# A helical minibinder against an Arachidicoccus transposase

The surface covered by this binder belonged to a transposase from Arachidicoccus, or possibly one domain of it. It ran from a helix with exposed hydrophobic side chains to a loop offering hydrogen bonds and the helices flanking that loop.

Target sequence: MYVELLLKEQEQKFQSQFKTLPNDRLVECFNKQVRCLSGNTIRRVYLSALKNEFLNRDFDCSIVLNKYGLRVQQKVRLENNRLVYAN

The binder had 64 residues, arranged as two helices joined by an acidic loop.

Starting sequence: MREIAEERFRRLADMMMLVFQFYMFLQDDDDDDEDEEALRIIQRILDILDRMLREIKKYLREQQ

In silico complex, binder last:
């Protein structure tokens, strides 16, 4: 369906941008989502792309994952190759 | 009719993308709270655009 293809193209665009970032920059993108925005269609696409890139990286992101996707409730930092809650 | 609704969906999605990226830019540029009111206004704009987008998506789904 055209709608799903368009949204998938947008997701791939976001993920390509994330793919170029070092780990610390990628974590910053996650932390910016903690204070902002209620759900909307584009934000869900953005967060899906962010989740996909976290899963492609070599660090443990399990603390921010649940069955629905990313848990965007608290800021994190990368410590000993693992995401941990910050501050 | 379907082609018109698909074009409207694309245009709204592009607009939401620009507004969303602007929201992200304001957060990235300055992490203090001086722009808090502006961010709330932009969030309301995104909510309105998202409702319109979801209505078109529903229409397109029902036309199959």
């Amino acid at each position: 369906m055209y709608v799903e293809l368009l949204l998938k193209e947008q997701e791939q665009k976001f993920q390509s941008q994330f793919k170029t970032l070092p780990n610390d920059r990628l974590v910053e993108c996650f932390n910016k989502q903690v204070r902002c925005l209620s759900g909307n269609t584009i934000r869900r696409v953005y967060l899906s792309a962010l989740k996909n890139e976290f899963l492609n990286r070599d660090f443990d992101c399990s603390i921010v994952l649940n069955k629905y996707g990313l848990r965007v409730q608290q800021k994190v930092r990368l410590e000993n190759n693992r995401l941990v809650y910050a501050n | 009719m379907r082609e018109i609704a698909e074009e409207r969906f694309r245009r709204l999605a592009d607009m939401m993308m620009l507004v969303f990226q602007f929201y992200m830019f304001l957060q990235d540029d300055d992490d203090d709270d001086e722009d808090e009111e502006a961010l709330r206004i932009i969030q309301r704009i995104l909510d309105i655009l998202d409702r319109m987008l979801r209505e078109i998506k529903k229409y397109l789904r029902e036309q199959q």

All structures were predicted, and each outcome came from comparing computed interfaces, not from measurement. Each variant was built on the running best, initially the starting design, and judged against it. Target residues are always identified as such; all others are the binder's.

## The first helix and the connecting loop

With F20->Q and D31->I, the binder was predicted to bind far more weakly. F20 had nestled among the target's F14, L37, I42, R43 and Y46, whereas D31 had no lasting partner. The variant could not be placed reliably, but putting a polar amide in that largely hydrophobic site was the likelier cause.

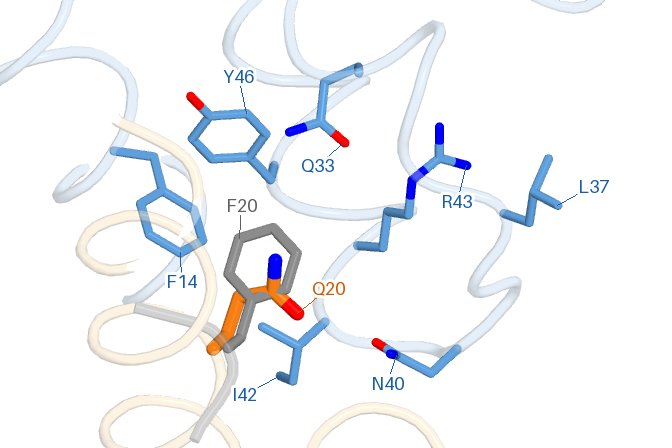
F20->Q beside target F14, L37, I42 and Y46, with the old side chain gray, the new one orange and target residues blue. In every panel, a dashed line is a polar contact in that particular model; the text follows the consensus of the predictions, so the two can differ.

The variant carrying A13->V and Q27->L was predicted to bind more tightly and became the running best. Valine rested against target L6 and Q10, where alanine had hardly reached the surface. Leucine exchanged a hydrogen bond to the backbone of target K32 for packing against target K32 and R35. Either gain in nonpolar contact could have helped.

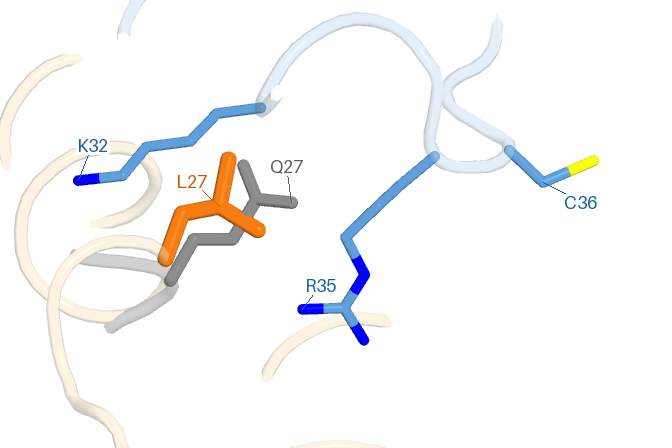
Q27->L beside target K32, R35 and C36.

Combining E6->V with L39->R made predicted binding far weaker. E6 had lain against target Y2, and L39 had grazed target R35. Arginine may have been repelled by that positive neighbor, but no dependable arrangement emerged to support this.

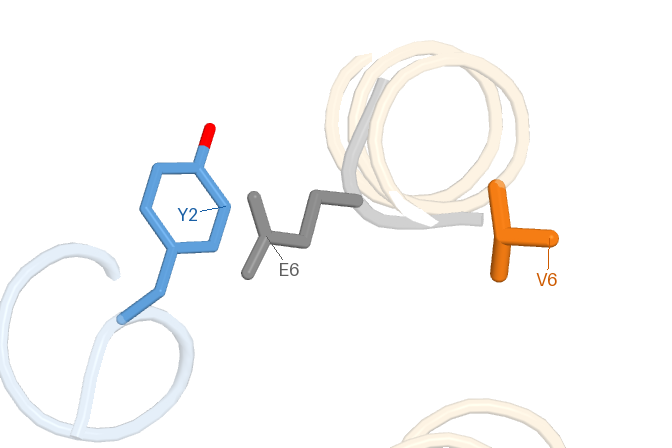
E6->V near target Y2, with the variant superimposed on the earlier design's pose.

M16->L with Q43->R left predicted binding about the same, and neither was kept. Leucine retained methionine's contact with target I42 but lost target N40, while arginine settled against target L37. Small gains and losses may have cancelled.

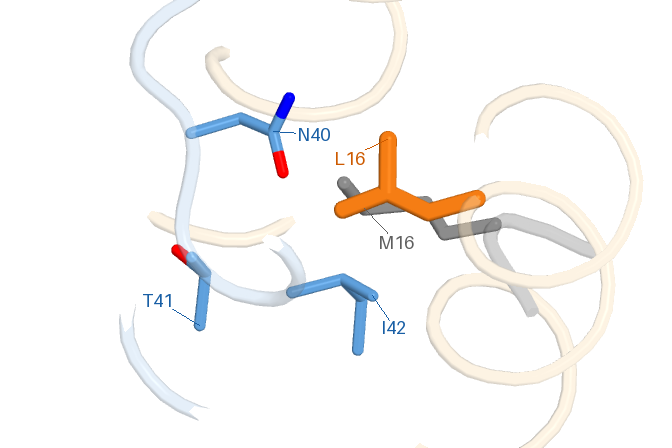
M16->L beside target N40, T41 and I42.

A variant with E6->R and M17->E was predicted to bind about as tightly as the running best, which stayed in place. R6 still lay against target Y2. E17 gave up target I42 but formed a hydrogen bond to target Q10 and a salt bridge with target K13, perhaps in compensation.

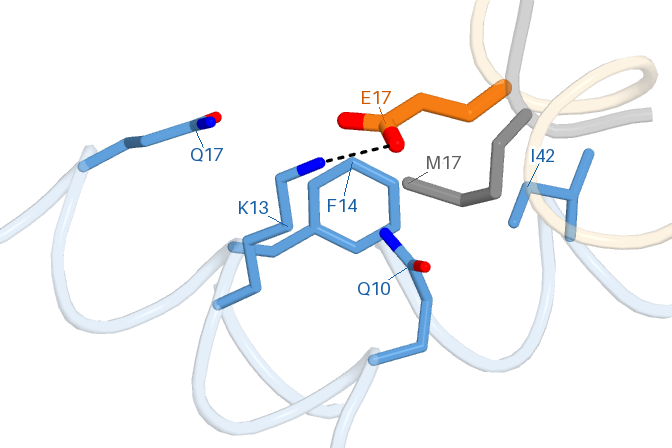
M17->E among target Q10, K13, F14 and I42.

Together, F9->M, Q21->H, D28->Y and E36->Q weakened predicted binding. Removing the acidic side chains broke salt bridges from D28 to target K32 and from E36 to target R35, and methionine lacked phenylalanine's contact with target L6. Any of these losses could have mattered.

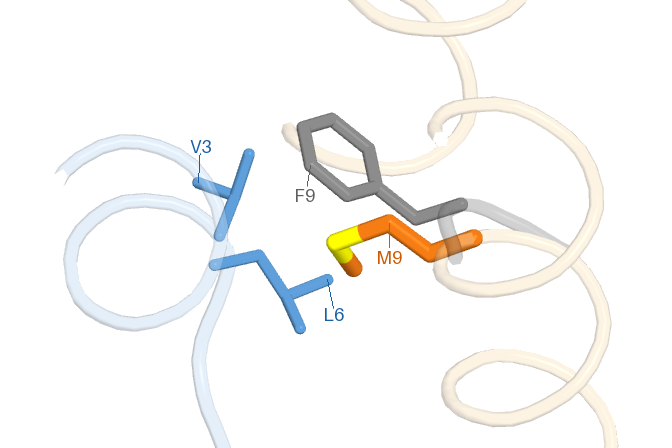
F9->M beside target V3 and L6.

After F9->W and Y23->V, the binder was predicted to bind more weakly. Tryptophan stayed on target V3 and reached target L7 instead of L6. The short valine lost tyrosine's packing against target L37, a plausible cost, although the replacements were not tested separately.

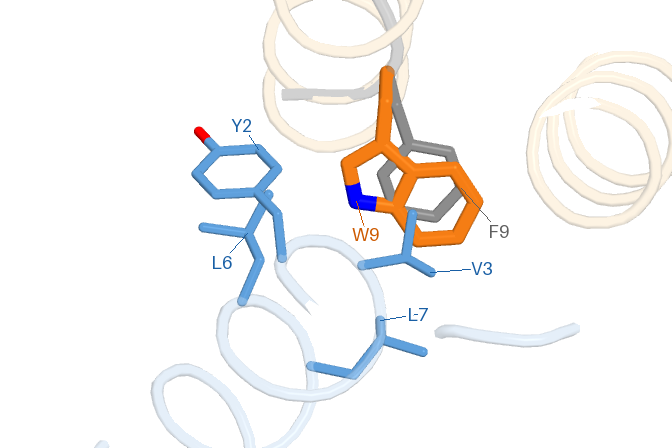
F9->W among target Y2, V3, L6 and L7.

## The second helix and its neighbors

The pair D47->S and L60->K was predicted to bind far more weakly. D47 had formed a hydrogen bond with target S38, and L60 had brushed target V3. Serine may have been too short, or lysine too polar, but the variant's position on the target was too uncertain to tell.

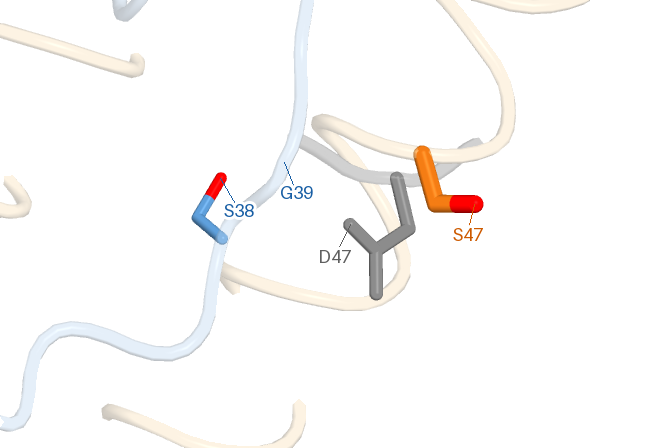
D47->S beside target S38 and G39.

On its own, Q64->E made no appreciable difference to predicted binding and was set aside. The terminal residue now met target M1, and R61 formed a salt bridge with target E4. Such peripheral contacts apparently added little.

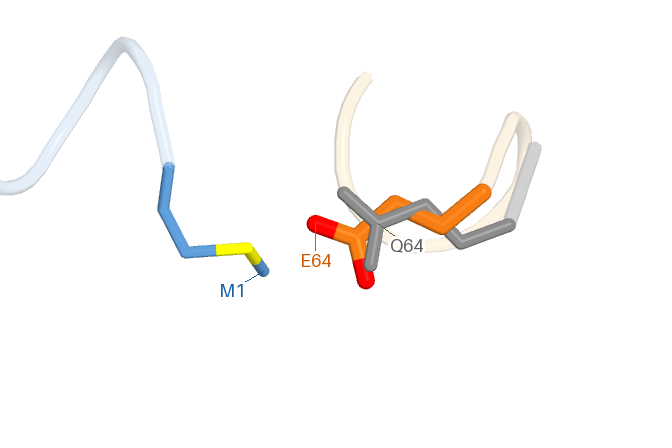
Q64->E beside target M1.

E6->M, M16->Q, M17->Y and Q43->R gave a variant predicted to bind more weakly. Q16 gained a hydrogen bond to the backbone of target I42, but Y17 lost contact with that residue. The flexible, nonpolar methionines at 16 and 17 may have covered this patch better.

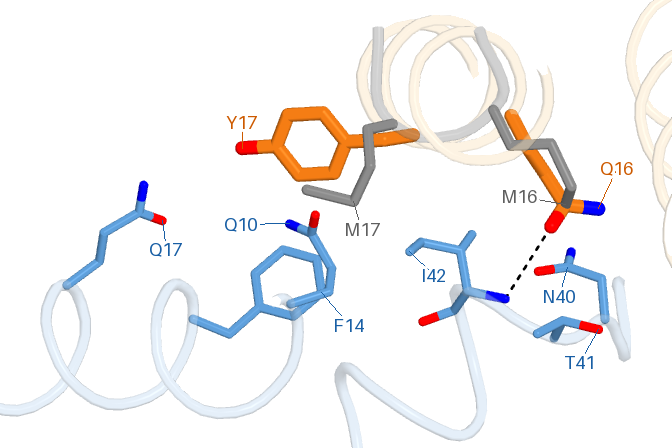
M17->Y and M16->Q near target Q10, F14, N40 and I42.

When V13->I, D28->Y, D47->N and D50->M were combined, predicted binding became far weaker. The aspartates had supplied a salt bridge to target K32 and hydrogen bonds to target S38 and T41. Their removal was a plausible cause, though no trustworthy complex was available to inspect.

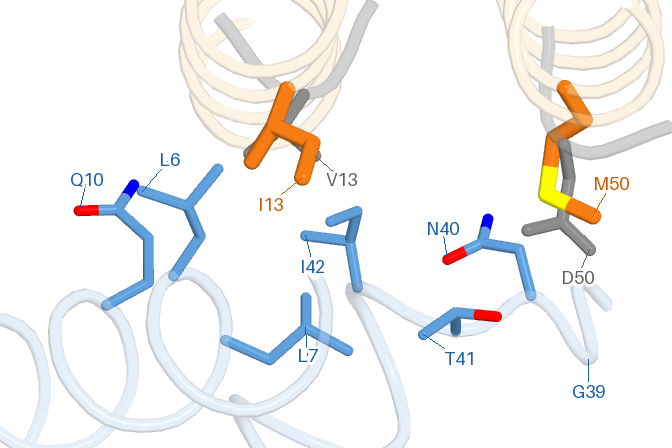
V13->I and D50->M near target L6, Q10, N40 and T41.

With R10->K, L46->F, D47->L and D50->E, the binder was predicted to bind more weakly. F46 packed against target N40 and E50 formed a salt bridge with target R44, but leucine could not hydrogen bond to target S38. That loss, along with the positive R54 approaching target R44, may have outweighed the gains.

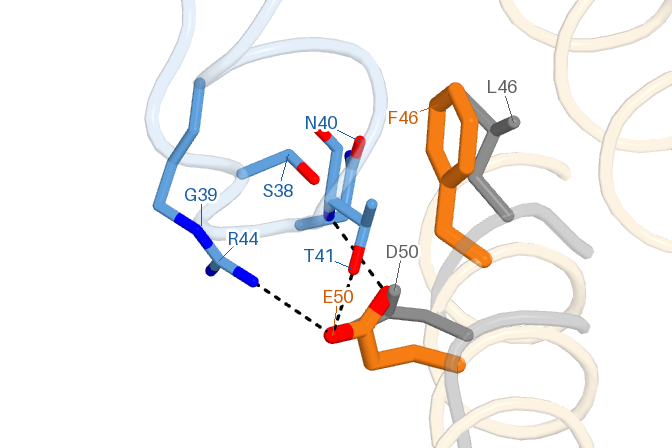
D50->E and L46->F near target S38, N40, T41 and R44.

## Around the target's amino terminus

The replacements E6->L, F9->I, M16->I and K57->Y led to weaker predicted binding. Tyrosine added a hydrogen bond to target E4, but I9 lost target L6 and I16 lost target N40. The branched isoleucines may have lacked the reach of their predecessors.

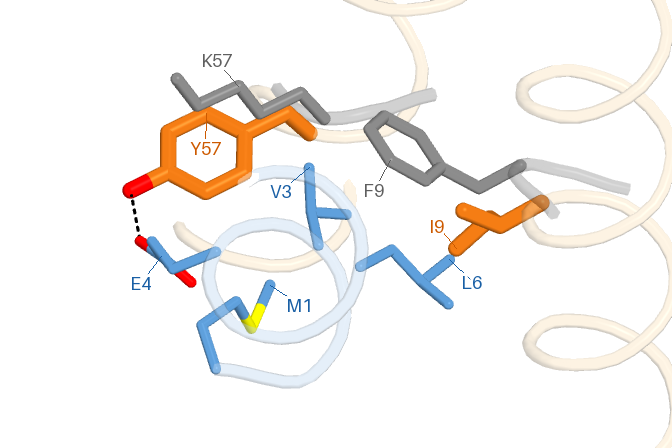
F9->I and K57->Y near target M1, V3, E4 and L6.

Pairing R10->E with K57->Y produced a variant predicted to bind more tightly, and both were carried forward. E10 remained against target L6 and gained a hydrogen bond to target Y2. Where lysine had met only target V3, tyrosine also covered target M1 and E4, hydrogen bonding to the latter. K57->Y had also appeared in the preceding, weaker variant, so its own contribution remained uncertain.

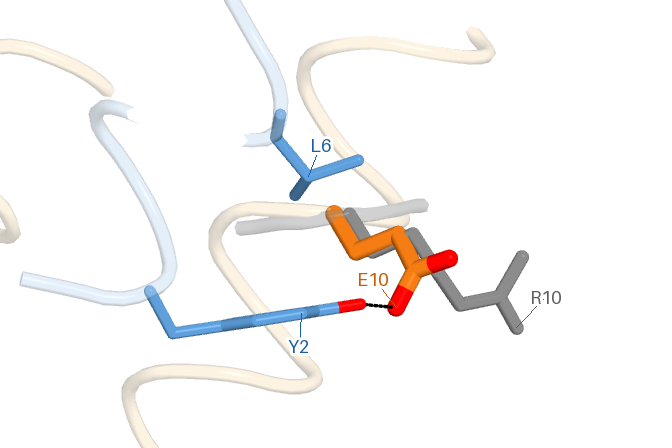
R10->E beside target Y2 and L6.

D33->Y, Q43->E, Y57->W and Q64->E together tightened predicted binding, giving a new running best. E43 hydrogen bonded to the backbone of target L37. Tryptophan surrendered target M1 and the hydrogen bond to target E4 but reached target L7, a suitable partner for its broad ring. Y33 and E64 only skimmed the surface, making positions 43 and 57 the likelier contributors.

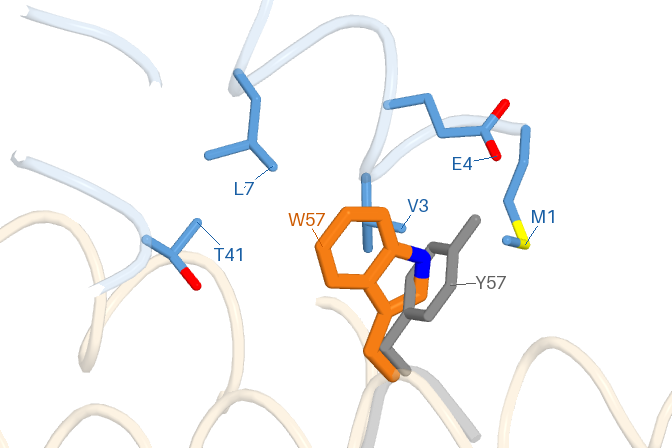
Y57->W among target M1, V3, E4 and L7.

A variant bearing E10->R and E43->R was predicted to bind far more weakly. The hydrogen bonds to target Y2 and the backbone of target L37 disappeared, consistent with arginine's side chain being unable to accept them. Arginine at 43 had seemed tolerable alongside M16->L, but there it displaced a glutamine that made no such bond.

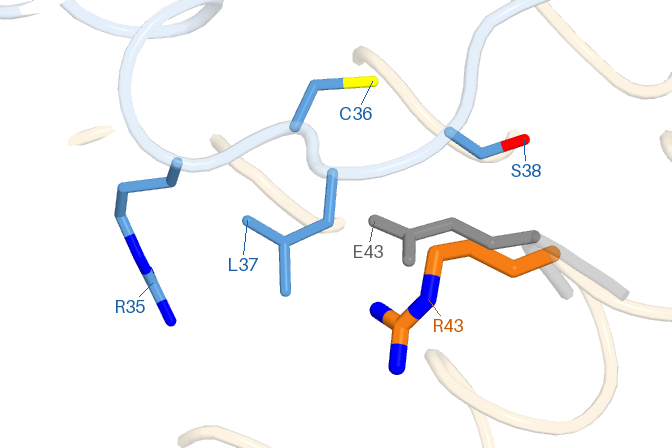
E43->R beside target R35, C36, L37 and S38.

E10->R with M16->L was predicted to bind more weakly. The hydrogen bond to target Y2 vanished again, and leucine again missed target N40. Since M16->L had earlier been part of a neutral variant, suspicion fell mainly on position 10.

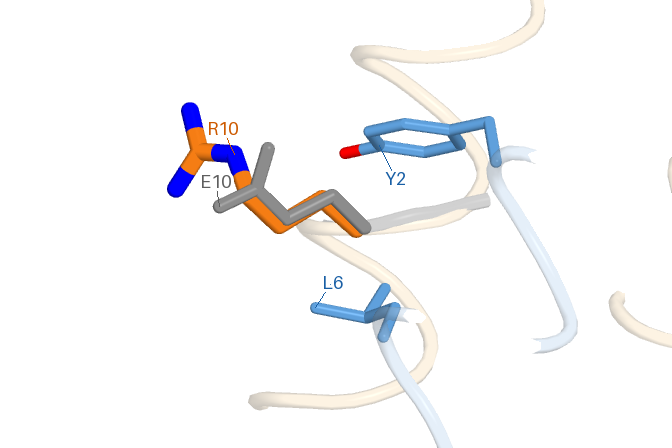
E10->R beside target Y2 and L6.

## The loops of binder and target

The single replacement D31->G was predicted to tighten binding and entered the running best. Aspartate had only grazed target K75; glycine lay lightly against target N31, K32, R35 and K75, and the neighboring D30 gained a backbone hydrogen bond to target K75. Glycine's conformational freedom probably let the loop settle, even though D29 came near the like charge of target E28.

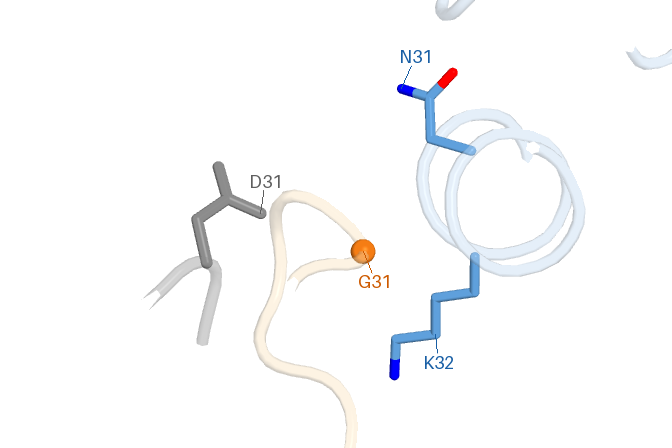
D31->G near target N31 and K32, with the old binder superimposed on the new pose.

Introducing E10->R and D50->E weakened predicted binding. R10 once more lacked the hydrogen bond to target Y2. E50 preserved hydrogen bonding to target T41 and added a salt bridge with target R44, but R54 again approached that arginine, possibly offsetting the attraction.

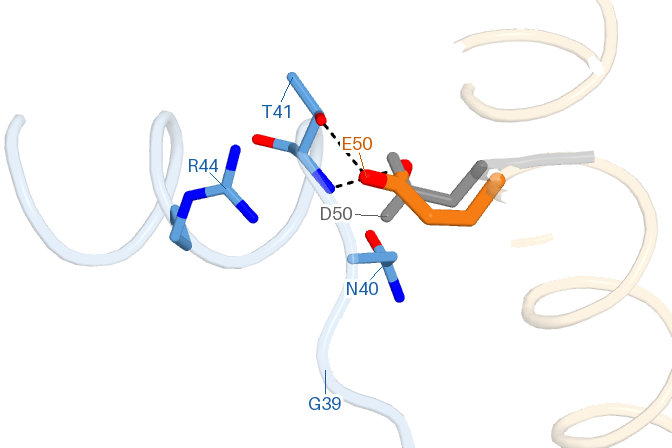
D50->E beside target N40, T41 and R44.

## The interface as a whole

The best design overall was the variant that introduced D31->G. Relative to the start it also carried R10->E, A13->V, Q27->L, D33->Y, Q43->E, K57->W and Q64->E. It was predicted to bind far more tightly than the start, with a confidently modelled interface.

Final sequence: MREIAEERFERLVDMMMLVFQFYMFLLDDDGDYEDEEALRIIERILDILDRMLREIWKYLREQE

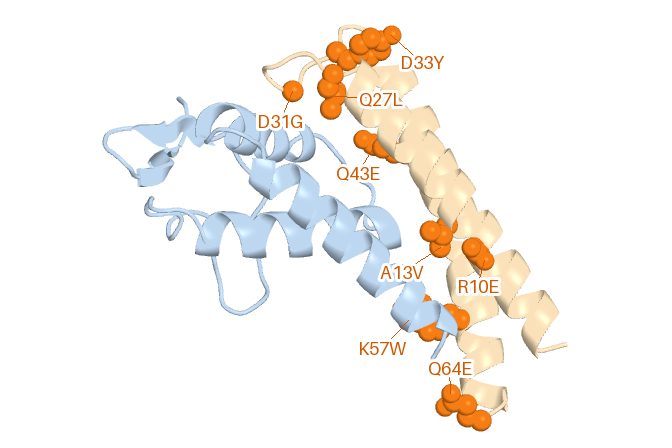
The final complex, with the target pale blue, the binder pale orange and side chains that differ from the start as orange spheres.

The predictions favored large nonpolar side chains over the target's helices: F20 against target I42 and Y46, M16 and M17 around target I42, and F9 and W57 over target V3 and L7. They favored acidic hydrogen bond acceptors alongside: E10 for target Y2, and E43, D47 and D50 for target L37, S38 and T41, respectively. In and near the connecting loop, they favored a flexible G31, with D32 and E36 facing target R35.

Most replacements were tested in groups, so these preferences were largely inferred. With that caution, the predictions argued against a polar residue at 20, a small one at 23, arginine in place of E10 or E43, and replacing the aspartates at 47 and 50, even when a new salt bridge resulted.